Mutations in a minibinder against a Glycocaulis MaoC family dehydratase

The target, a MaoC family dehydratase from Glycocaulis: MTQHPRLSLGLEPGSVMGVSDWTTLTQEDFNIFGKVTRDEDPMHTDPDWCAAHGPFPTTISFGFFTLSLLTGFSHQASPWPEGAYAINYGFDRIRFLAPVPVNSRVRGRFVFLGAEPREDGSFLTRTEVTVEIEGVEKPALVAEWLGLVFPPEAQRRLDTR

The starting binder, 93 residues long: GERFRLSPEQRAKFRKAAEEALARARRPAQKRYLESLLEWLDAGGEIDEDLLTEEDRRMLETALEYVEDEDGQPEALFILQVALLRAMGRRRR

The two are predicted to dock like this:
């Protein structure tokens, strides 16, 4: 029992701001990403090599491919109202913690850490992101992600001239 | 001590804005936040002043000013959302 009434929005420190849907990571995804990034390392792109020689029995995701999924995850997990938008502003830290085998399902879990107002009316936000692997306790990665979030701008504010 | 509290008139304006935003919300996180905000407004729209910084108070004052104008209601709601998330996200001592 608390000694004082407190604001409760269901958003306690460290509580989940949003969780994305599961996404399956496929061999085709790895092959495309490898070509685009010019990093066709057989650990990510060659299942036969992995089975015969690799440190893992299957191909595994690139750390950067798994990280790149944060953008799609955030569209599913964002609490910001329609018309608001965010620009990717960077990270304070990123840690790759567990390998993600091909055909694993992953999702993003987002925890609000803070926001700082800017003079232009936008906010510099900090979000803790955990990429979870279905059925695995250890996450694929954790990061502190920075966004520059702009409020909704009503079209009615445009000059009508 | 003290508590920051929205007036009944202010709560009604933010409630209207939140209901309109909820009707248009497409993502579960948007809906969850807006439903929680509506519950907070129905409970009196109060927050312990110990959770608010000077900047949070200025943000709340700006939101109160903007909510008076229908064109300003989306920005007012956004600013209120950020102020409340900042207050709730702040680590306790």
């Amino acid at each position: 029992m608390t000694q004082h009434p407190r604001l409760s929005l269901g958003l306690e420190p460290g509580s989940v701001m949003g969780v994305s849907d599961w996404t399956t990571l496929t061999q085709e995804d790895f092959n495309i990403f490898g070509k685009v990034t010019r990093d066709e390392d057989p650990m990510h792109t060659d299942p036969d090599w992995c089975a015969a020689h690799g440190p893992f029995p299957t191909t595994i995701s690139f750390g950067f491919f798994t990280l790149s999924l944060l953008t799609g995850f955030s569209h599913q997990a964002s609490p910001w109202p329609e018309g608001a938008y965010a620009i990717n502003y960077g990270f304070d830290r990123i840690r790759f913690l567990a390998p993600v085998p091909v055909n694993s399902r992953v999702r993003g879990r987002f925890v609000f850490l803070g926001a700082e107002p800017r003079e232009d009316g936008s906010f510099l936000t900090r979000t803790e992101v955990t990429v979870e692997i279905e059925g695995v306790e250890k996450p694929a990665l954790v990061a502190e992600w920075l966004g520059l979030v702009f409020p909704p701008e009503a079209q009615r504010r445009l000059d009508t001239r | 001590g003290e508590r920051f509290r929205l007036s009944p008139e202010q709560r009604a304006k933010f409630r209207k804005a939140a209901e309109e935003a909820l009707a248009r919300a497409r993502r579960p996180a948007q809906k969850r936040y807006l439903e929680s905000l509506l519950e907070w407004l129905d409970a009196g729209g109060e927050i312990d002043e110990d959770l608010l910084t000077e900047e949070d108070r200025r943000m709340l004052e700006t939101a109160l000013e903007y909510v008076e104008d229908e064109d300003g209601q989306p920005e007012a709601l956004f600013i209120l959302q950020v102020a409340l998330l900042r207050a709730m996200g702040r680590r306790r001592r």

The site is a largely nonpolar surface of loops and strands. Binder helix 2 and the loop before it meet two stretches of the target, around Leu9 and Pro79. Binder helix 4 lies across target Leu11, Trp80, Phe112 and Phe123, and helix 3 reaches target Pro117. All structures and outcomes here are computed predictions, plausible but untested by experiment.

Every mutation is in the binder, and each mutant is compared with its parent, the best design up to that point.

What happens when p.Gln30Tyr, p.Pro74Asp and p.Leu85Trp are made together? In helix 2, Gln30 rests on target Pro79 and hydrogen bonds to target Glu82 and the Trp80 backbone. In helix 4, Pro74 grazes target Pro152, and Leu85 sits against target Leu11, Trp80 and Phe112.

Result: The mutant is predicted to bind better and becomes the parent. Tyr30 lies along target Pro79, Trp80 and Pro81, Asp74 settles against target Pro152, and Trp85 adds target Met17 and Pro79 to the leucine's partners. The rings probably cover more nonpolar surface, though no single mutation can be credited.

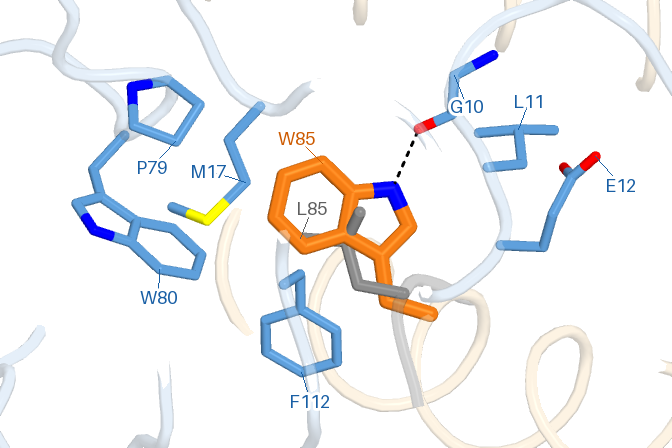
The p.Leu85Trp site, with the old side chain gray, the new one orange and target residues, including Leu11, Met17, Trp80 and Phe112, blue. These views use one predicted model apiece and draw its polar contacts as dashes; the text follows the consensus of the predictions, so the two can differ.

Binder Tyr33, in helix 2, has no lasting contact with the target in this parent. How does p.Tyr33Arg fare?

Result: By the model, binding is less likely, so tyrosine stays. Arg33 reaches target Gly10, Met17 and Pro79 and hydrogen bonds to the Gly10 backbone, but binder Gln81 loses its hold on target Pro79 and Trp80. That loss may outweigh the gains.

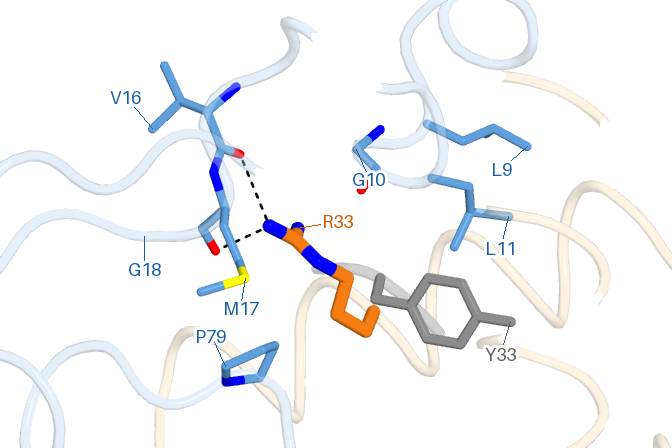
The p.Tyr33Arg site with target Gly10, Met17 and Pro79.

What do p.Ser36Trp, p.Glu75Asn and p.Arg92Leu do in combination? Ser36 in helix 2 touches target Leu9 and hydrogen bonds to its backbone, Glu75 in helix 4 meets target Pro151, and Arg92 in the tail leans on target Pro13.

Result: The combination is predicted to bind worse and is dropped. The binder shifts on the target. Trp36 touches target Leu9 without the hydrogen bond, Asn75 bonds to the backbone of target Gln155, and Leu92 finds no stable partner. Bulk at position 36 could cause the shift, but the three effects cannot be separated.

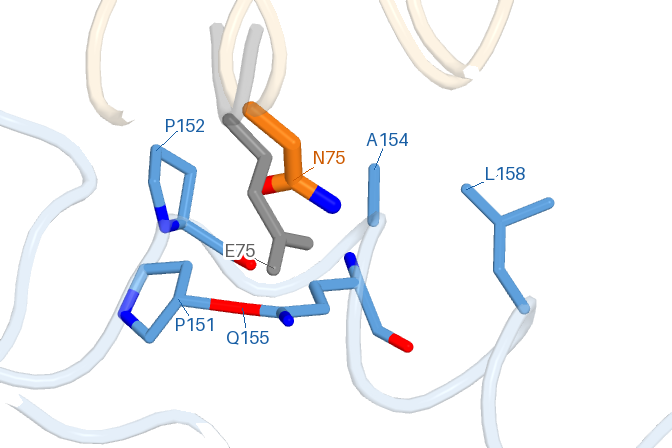
The p.Glu75Asn site with target Pro151, Pro152 and Gln155.

In binder helix 4, Gly72 makes no lasting contact, Gln81 touches target Trp80 and hydrogen bonds to the Pro79 backbone, and Trp85 meets target Leu11, Met17, Pro79, Trp80 and Phe112. What follows from p.Gly72Glu, p.Gln81Ser and p.Trp85Leu together?

Result: This mutant is less likely to bind, by the model, and the parent stands. The binder sits differently, with Glu72 just brushing target Glu153 and Arg157. Ser81 lacks the hydrogen bond, and Leu85 keeps only target Trp80 and Phe112. Shrinking two central side chains plausibly loosens the fit, although each mutation's share is unknown.

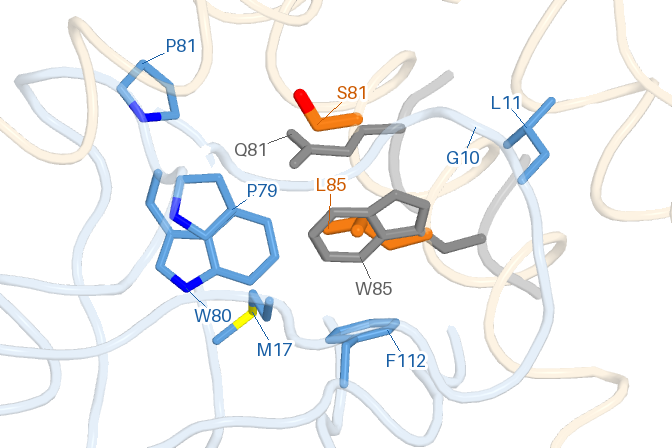
The p.Trp85Leu and p.Gln81Ser sites with target Leu11, Pro79, Trp80 and Phe112.

What is the effect of p.Val82Asp? Binder Val82, in helix 4, nestles against target Trp80 and Phe123.

Result: The mutant is predicted to bind far worse and is set aside. The model cannot place it reliably, so its contacts are unknown. A likely cause is the cost of stripping water from a charged carboxylate and burying it against two aromatic side chains.

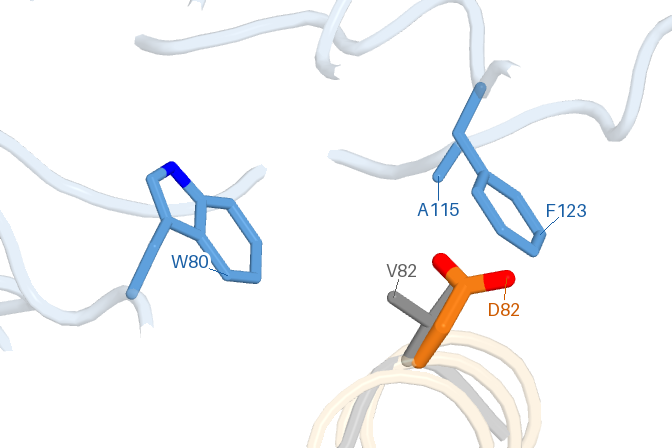
The p.Val82Asp mutant laid onto the parent's pose, with target Trp80, Ala115 and Phe123.

Near the end of helix 4, binder Met88 only skims target Leu7, Leu11 and Pro13. How does p.Met88Arg compare?

Result: Predicted binding is worse, and methionine remains. Arg88 forms a salt bridge with target Glu12 and a hydrogen bond to the target's Leu7 backbone, while binder Met59 leaves target Pro117. These polar bonds may not repay the cost of holding a long, charged side chain beside leucines.

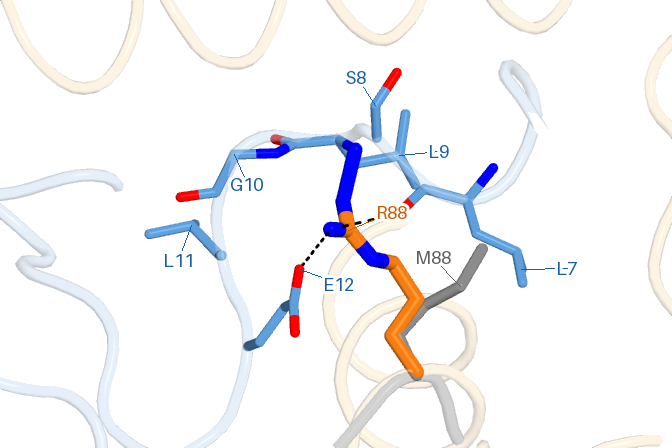
The p.Met88Arg site with target Leu7, Leu11 and Glu12.

What does p.Glu39Asn do? Binder Glu39 lies in helix 2 and has no consistent partner on the target.

Result: The mutant is about as likely to bind as the parent, by the model, and is not adopted. Asn39 has no partner either, which probably explains the tolerance. Binder Met59 again loses target Pro117, so that loss alone seems to cost little.

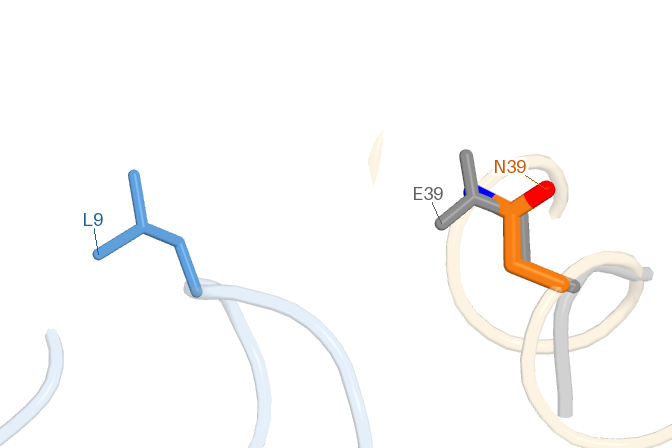
The p.Glu39Asn site with target Leu9.

In the loop before helix 2, binder Arg27 lies against target Ser78 and hydrogen bonds to the backbone of target Trp80 and Pro81. What comes of p.Arg27Asn?

Result: Binding becomes far less likely, by the model, and arginine is retained. No dependable arrangement of the complex emerges. Arginine can offer hydrogen bonds to several backbone carbonyls from the end of a long arm, and asparagine is presumably too short to do so here.

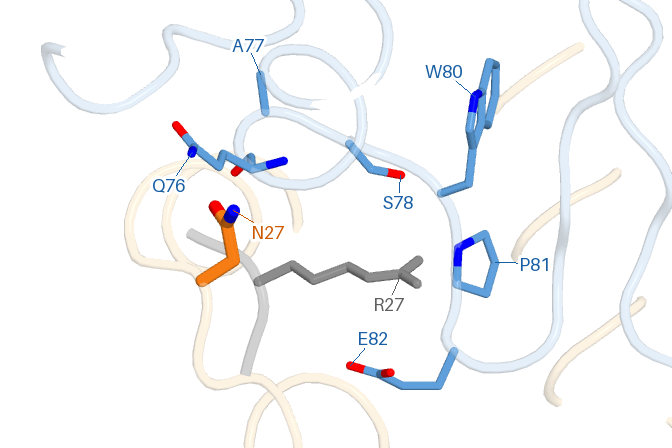
The p.Arg27Asn mutant laid onto the parent's pose, with target Ser78, Trp80, Pro81 and Glu82.

How does the binder respond to p.Arg92Thr, in the tail where Arg92 touches target Pro13?

Result: Predicted binding is essentially unchanged, and the parent is kept. Thr92 still touches target Pro13, now joined by binder Arg91. This peripheral contact appears not to need a long or charged side chain.

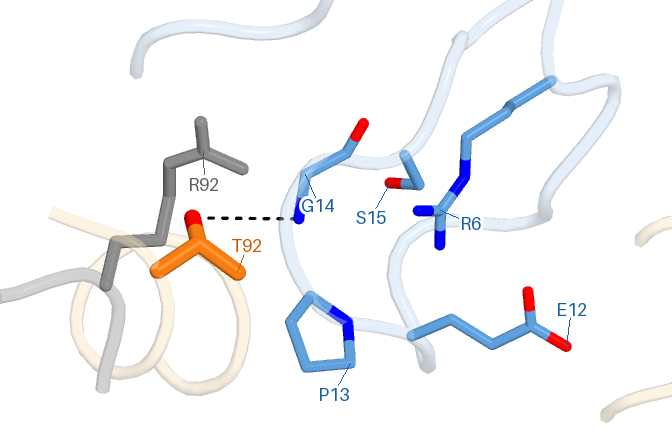
The p.Arg92Thr site with target Glu12, Pro13 and Gly14.

Binder Arg86, in helix 4, rests on target Ala115, hydrogen bonds to its backbone and forms a salt bridge with target Glu116. What happens with p.Arg86Tyr?

Result: It is predicted to bind far worse and is discarded. Tyr86 spreads over target Ala115, Glu116 and Pro117, its hydrogen bond moves to the Glu116 backbone, and the salt bridge disappears. A rigid ring may fit poorly against this target strand, or the bond to Ala115 may be hard to replace.

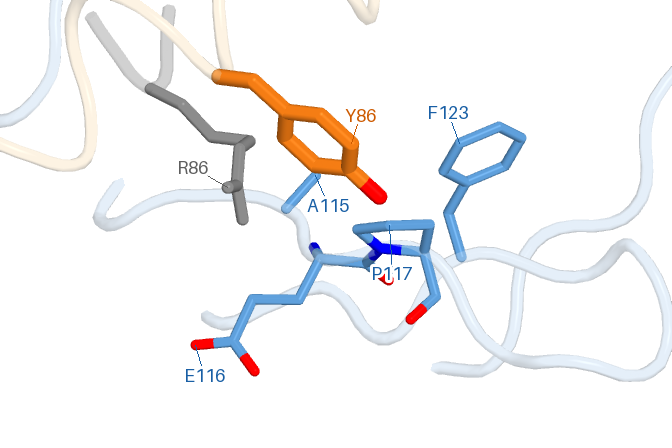
The p.Arg86Tyr site with target Ala115, Glu116 and Pro117.

What about p.Met88Val? The parent's Met88, in helix 4, has only glancing contact with target Leu7, Leu11 and Pro13.

Result: The model makes this mutant more likely to bind, and it becomes the parent. Val88 itself only brushes target Ser8, Leu9 and Leu11. However, binder Trp85 gains a hydrogen bond to the target's Leu9 backbone, and binder Arg32 a salt bridge with target Glu12. A compact side chain may let this target loop settle against the binder.

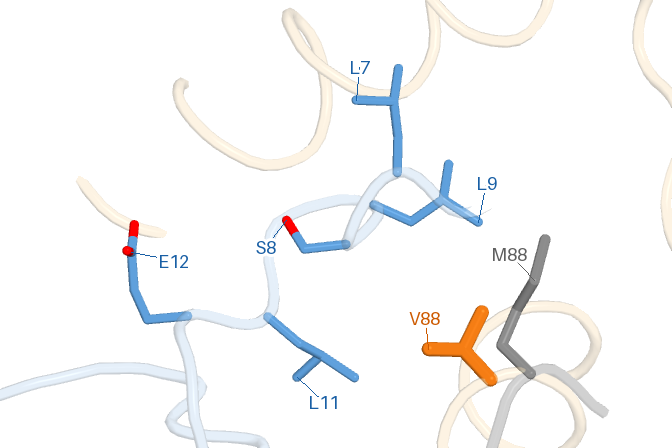
The p.Met88Val site with target Ser8, Leu9 and Leu11.

Binder Ala43, in helix 2, makes no sustained contact with the target. What is the effect of p.Ala43Tyr?

Result: Mutant and parent are predicted to bind about equally well, so alanine stays. Tyr43 reaches target His4, but a contact so near the chain's end, which may be mobile, seems to add little.

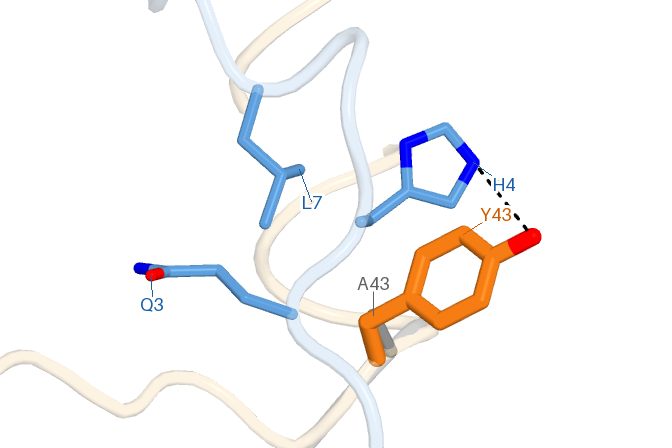
The p.Ala43Tyr site with target Gln3, His4 and Leu7.

How does p.Ser36Trp fare on its own? In helix 2, binder Ser36 still touches target Leu9 and hydrogen bonds to its backbone.

Result: The mutant is far less likely to bind, by the model, and is not carried forward. Trp36 contacts target Leu9 and Leu11 and bonds to the target's Arg6 backbone instead. Binder Trp40 loses target Leu9, binder Arg27 its bond to target Pro81, and binder Arg32 its salt bridge. The large ring probably crowds a loop that serine holds close.

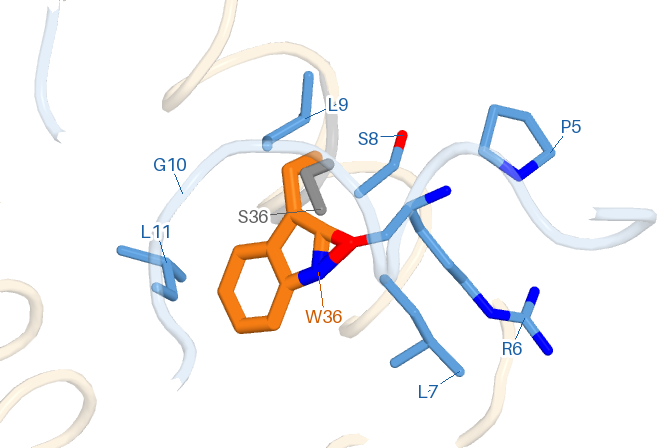
The p.Ser36Trp site with target Arg6, Leu9 and Leu11.

Binder Trp85, in helix 4, sits among target Leu11, Met17, Pro79, Trp80 and Phe112 and hydrogen bonds to the target's Leu9 backbone. What does p.Trp85His do?

Result: Predicted binding is far worse, and tryptophan remains. His85 keeps only target Leu11 and Phe112 and lacks the hydrogen bond. The smaller, more polar ring likely underfills this nonpolar pocket, which supports a role for Trp85 in the first mutant's gain.

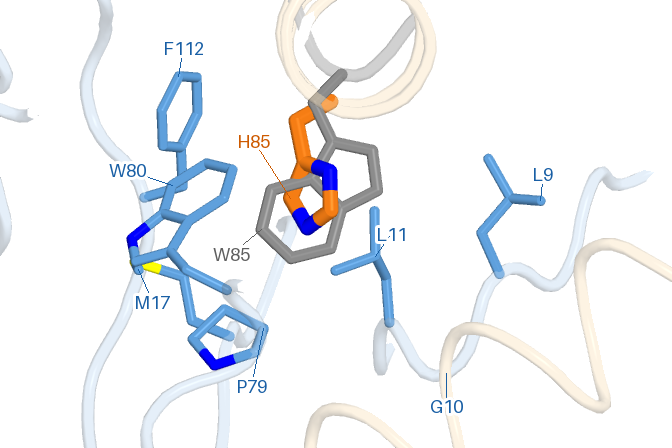
The p.Trp85His site with target Leu9, Leu11, Met17, Trp80 and Phe112.

What follows from p.Val88Tyr, where binder Val88 in helix 4 lightly touches target Ser8, Leu9 and Leu11?

Result: This mutant is predicted to bind worse, so valine is kept. Tyr88 presses against target His4, Leu7 and Leu9, but binder Ser36 loses its hydrogen bond to target Leu9, and binder Arg32 its salt bridge. As with arginine here, a large side chain makes more contacts yet seems to suit the loop less well.

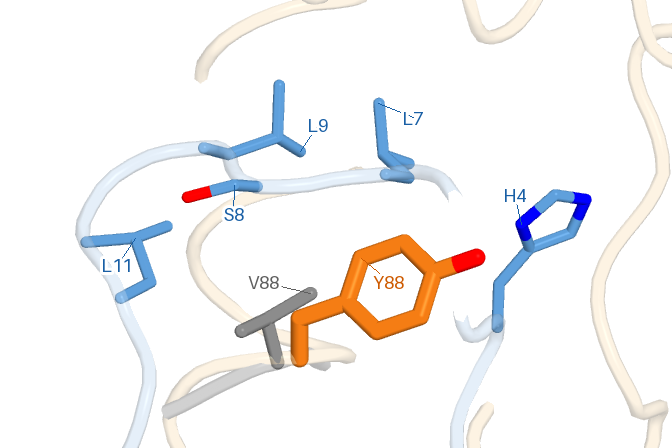
The p.Val88Tyr site with target His4, Leu7 and Leu9.

In helix 4 of the parent, Arg86 hydrogen bonds to the backbone of target Ala115 and pairs with the charge of target Glu116. How does p.Arg86Asn compare?

Result: Binding is more likely, by the model, and this mutant becomes the parent. Asn86 keeps the backbone bond without the salt bridge, and binder Arg32 also loses its pairing with target Glu12. Binder Val82 now meets target Ala115, binder Val88 rests on target Leu9, and the binder's Gly89 backbone bonds to target Ser15. Taken with the tyrosine mutant, this suggests that the Ala115 bond and a close fit matter more than charge.

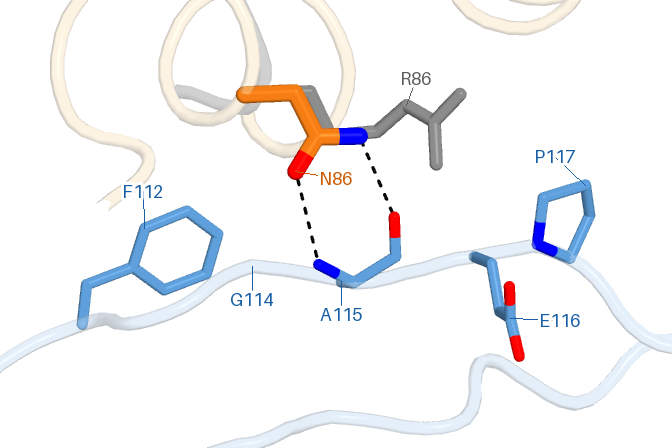
The p.Arg86Asn site with target Gly114, Ala115 and Glu116.

What happens with p.Arg91Ala? In the binder's tail, Arg91 lies against target Gly14, Ser15 and Leu113 and shares a backbone-to-backbone hydrogen bond with that leucine.

Result: The mutant is predicted to bind about as well as the parent, which stays. Ala91 has no stable contact and binder Gly89 loses its bond to target Ser15, while binder Arg92 gains one to the target's Leu11 backbone. The tail may simply exchange one set of contacts for another.

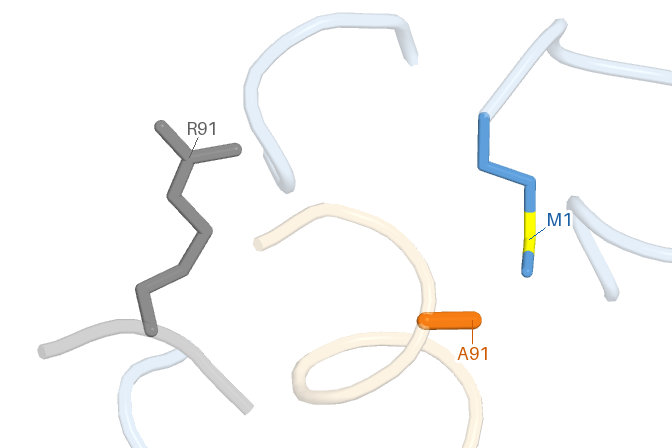
The p.Arg91Ala site, with the parent laid onto the mutant's pose and target Met1 drawn.

The best design overall carries p.Gln30Tyr, p.Pro74Asp, p.Leu85Trp, p.Arg86Asn and p.Met88Val. It is predicted to bind far better than the starting binder, and its interface is modelled with confidence.

Its sequence: GERFRLSPEQRAKFRKAAEEALARARRPAYKRYLESLLEWLDAGGEIDEDLLTEEDRRMLETALEYVEDEDGQDEALFILQVALWNAVGRRRR

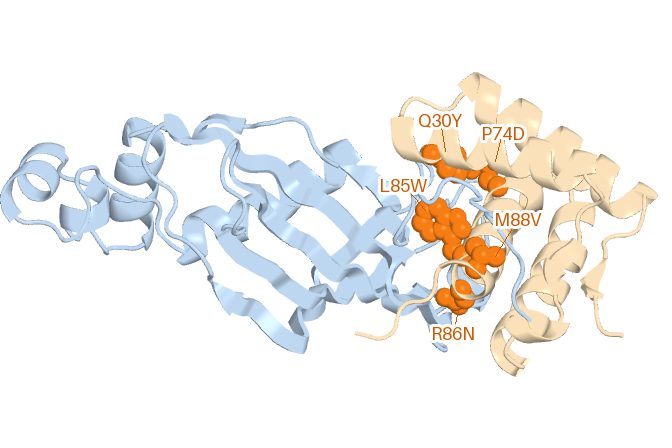
The whole final complex, with the target pale blue, the binder pale orange and side chains that differ from the start as orange spheres.

Against this target, the predictions favor a nonpolar core on binder helix 4. Position 85 suits tryptophan, which spans the pocket lined by target Leu11, Met17, Trp80 and Phe112, and position 82 suits a small nonpolar residue against target Trp80 and Phe123. Binder Tyr30, Trp40 and Phe78 extend the packing, though none is tested alone.

Around that core, the predictions favor hydrogen bonds to the target's backbone from side chains of suitable length: a long arginine at binder position 27, a small serine at 36, asparagine at 86 and probably glutamine at 81. Binder position 88 does best with a compact valine, while 39, 43, 91 and 92 tolerate the single mutations tried.

The changes to avoid in the binder, by the model, are a negative charge at 82, histidine at 85, a short side chain at 27, arginine at 33 or 88, and bulky rings at 36, 86 or 88. A side chain's own new contacts are a poor guide when other binder residues lose theirs.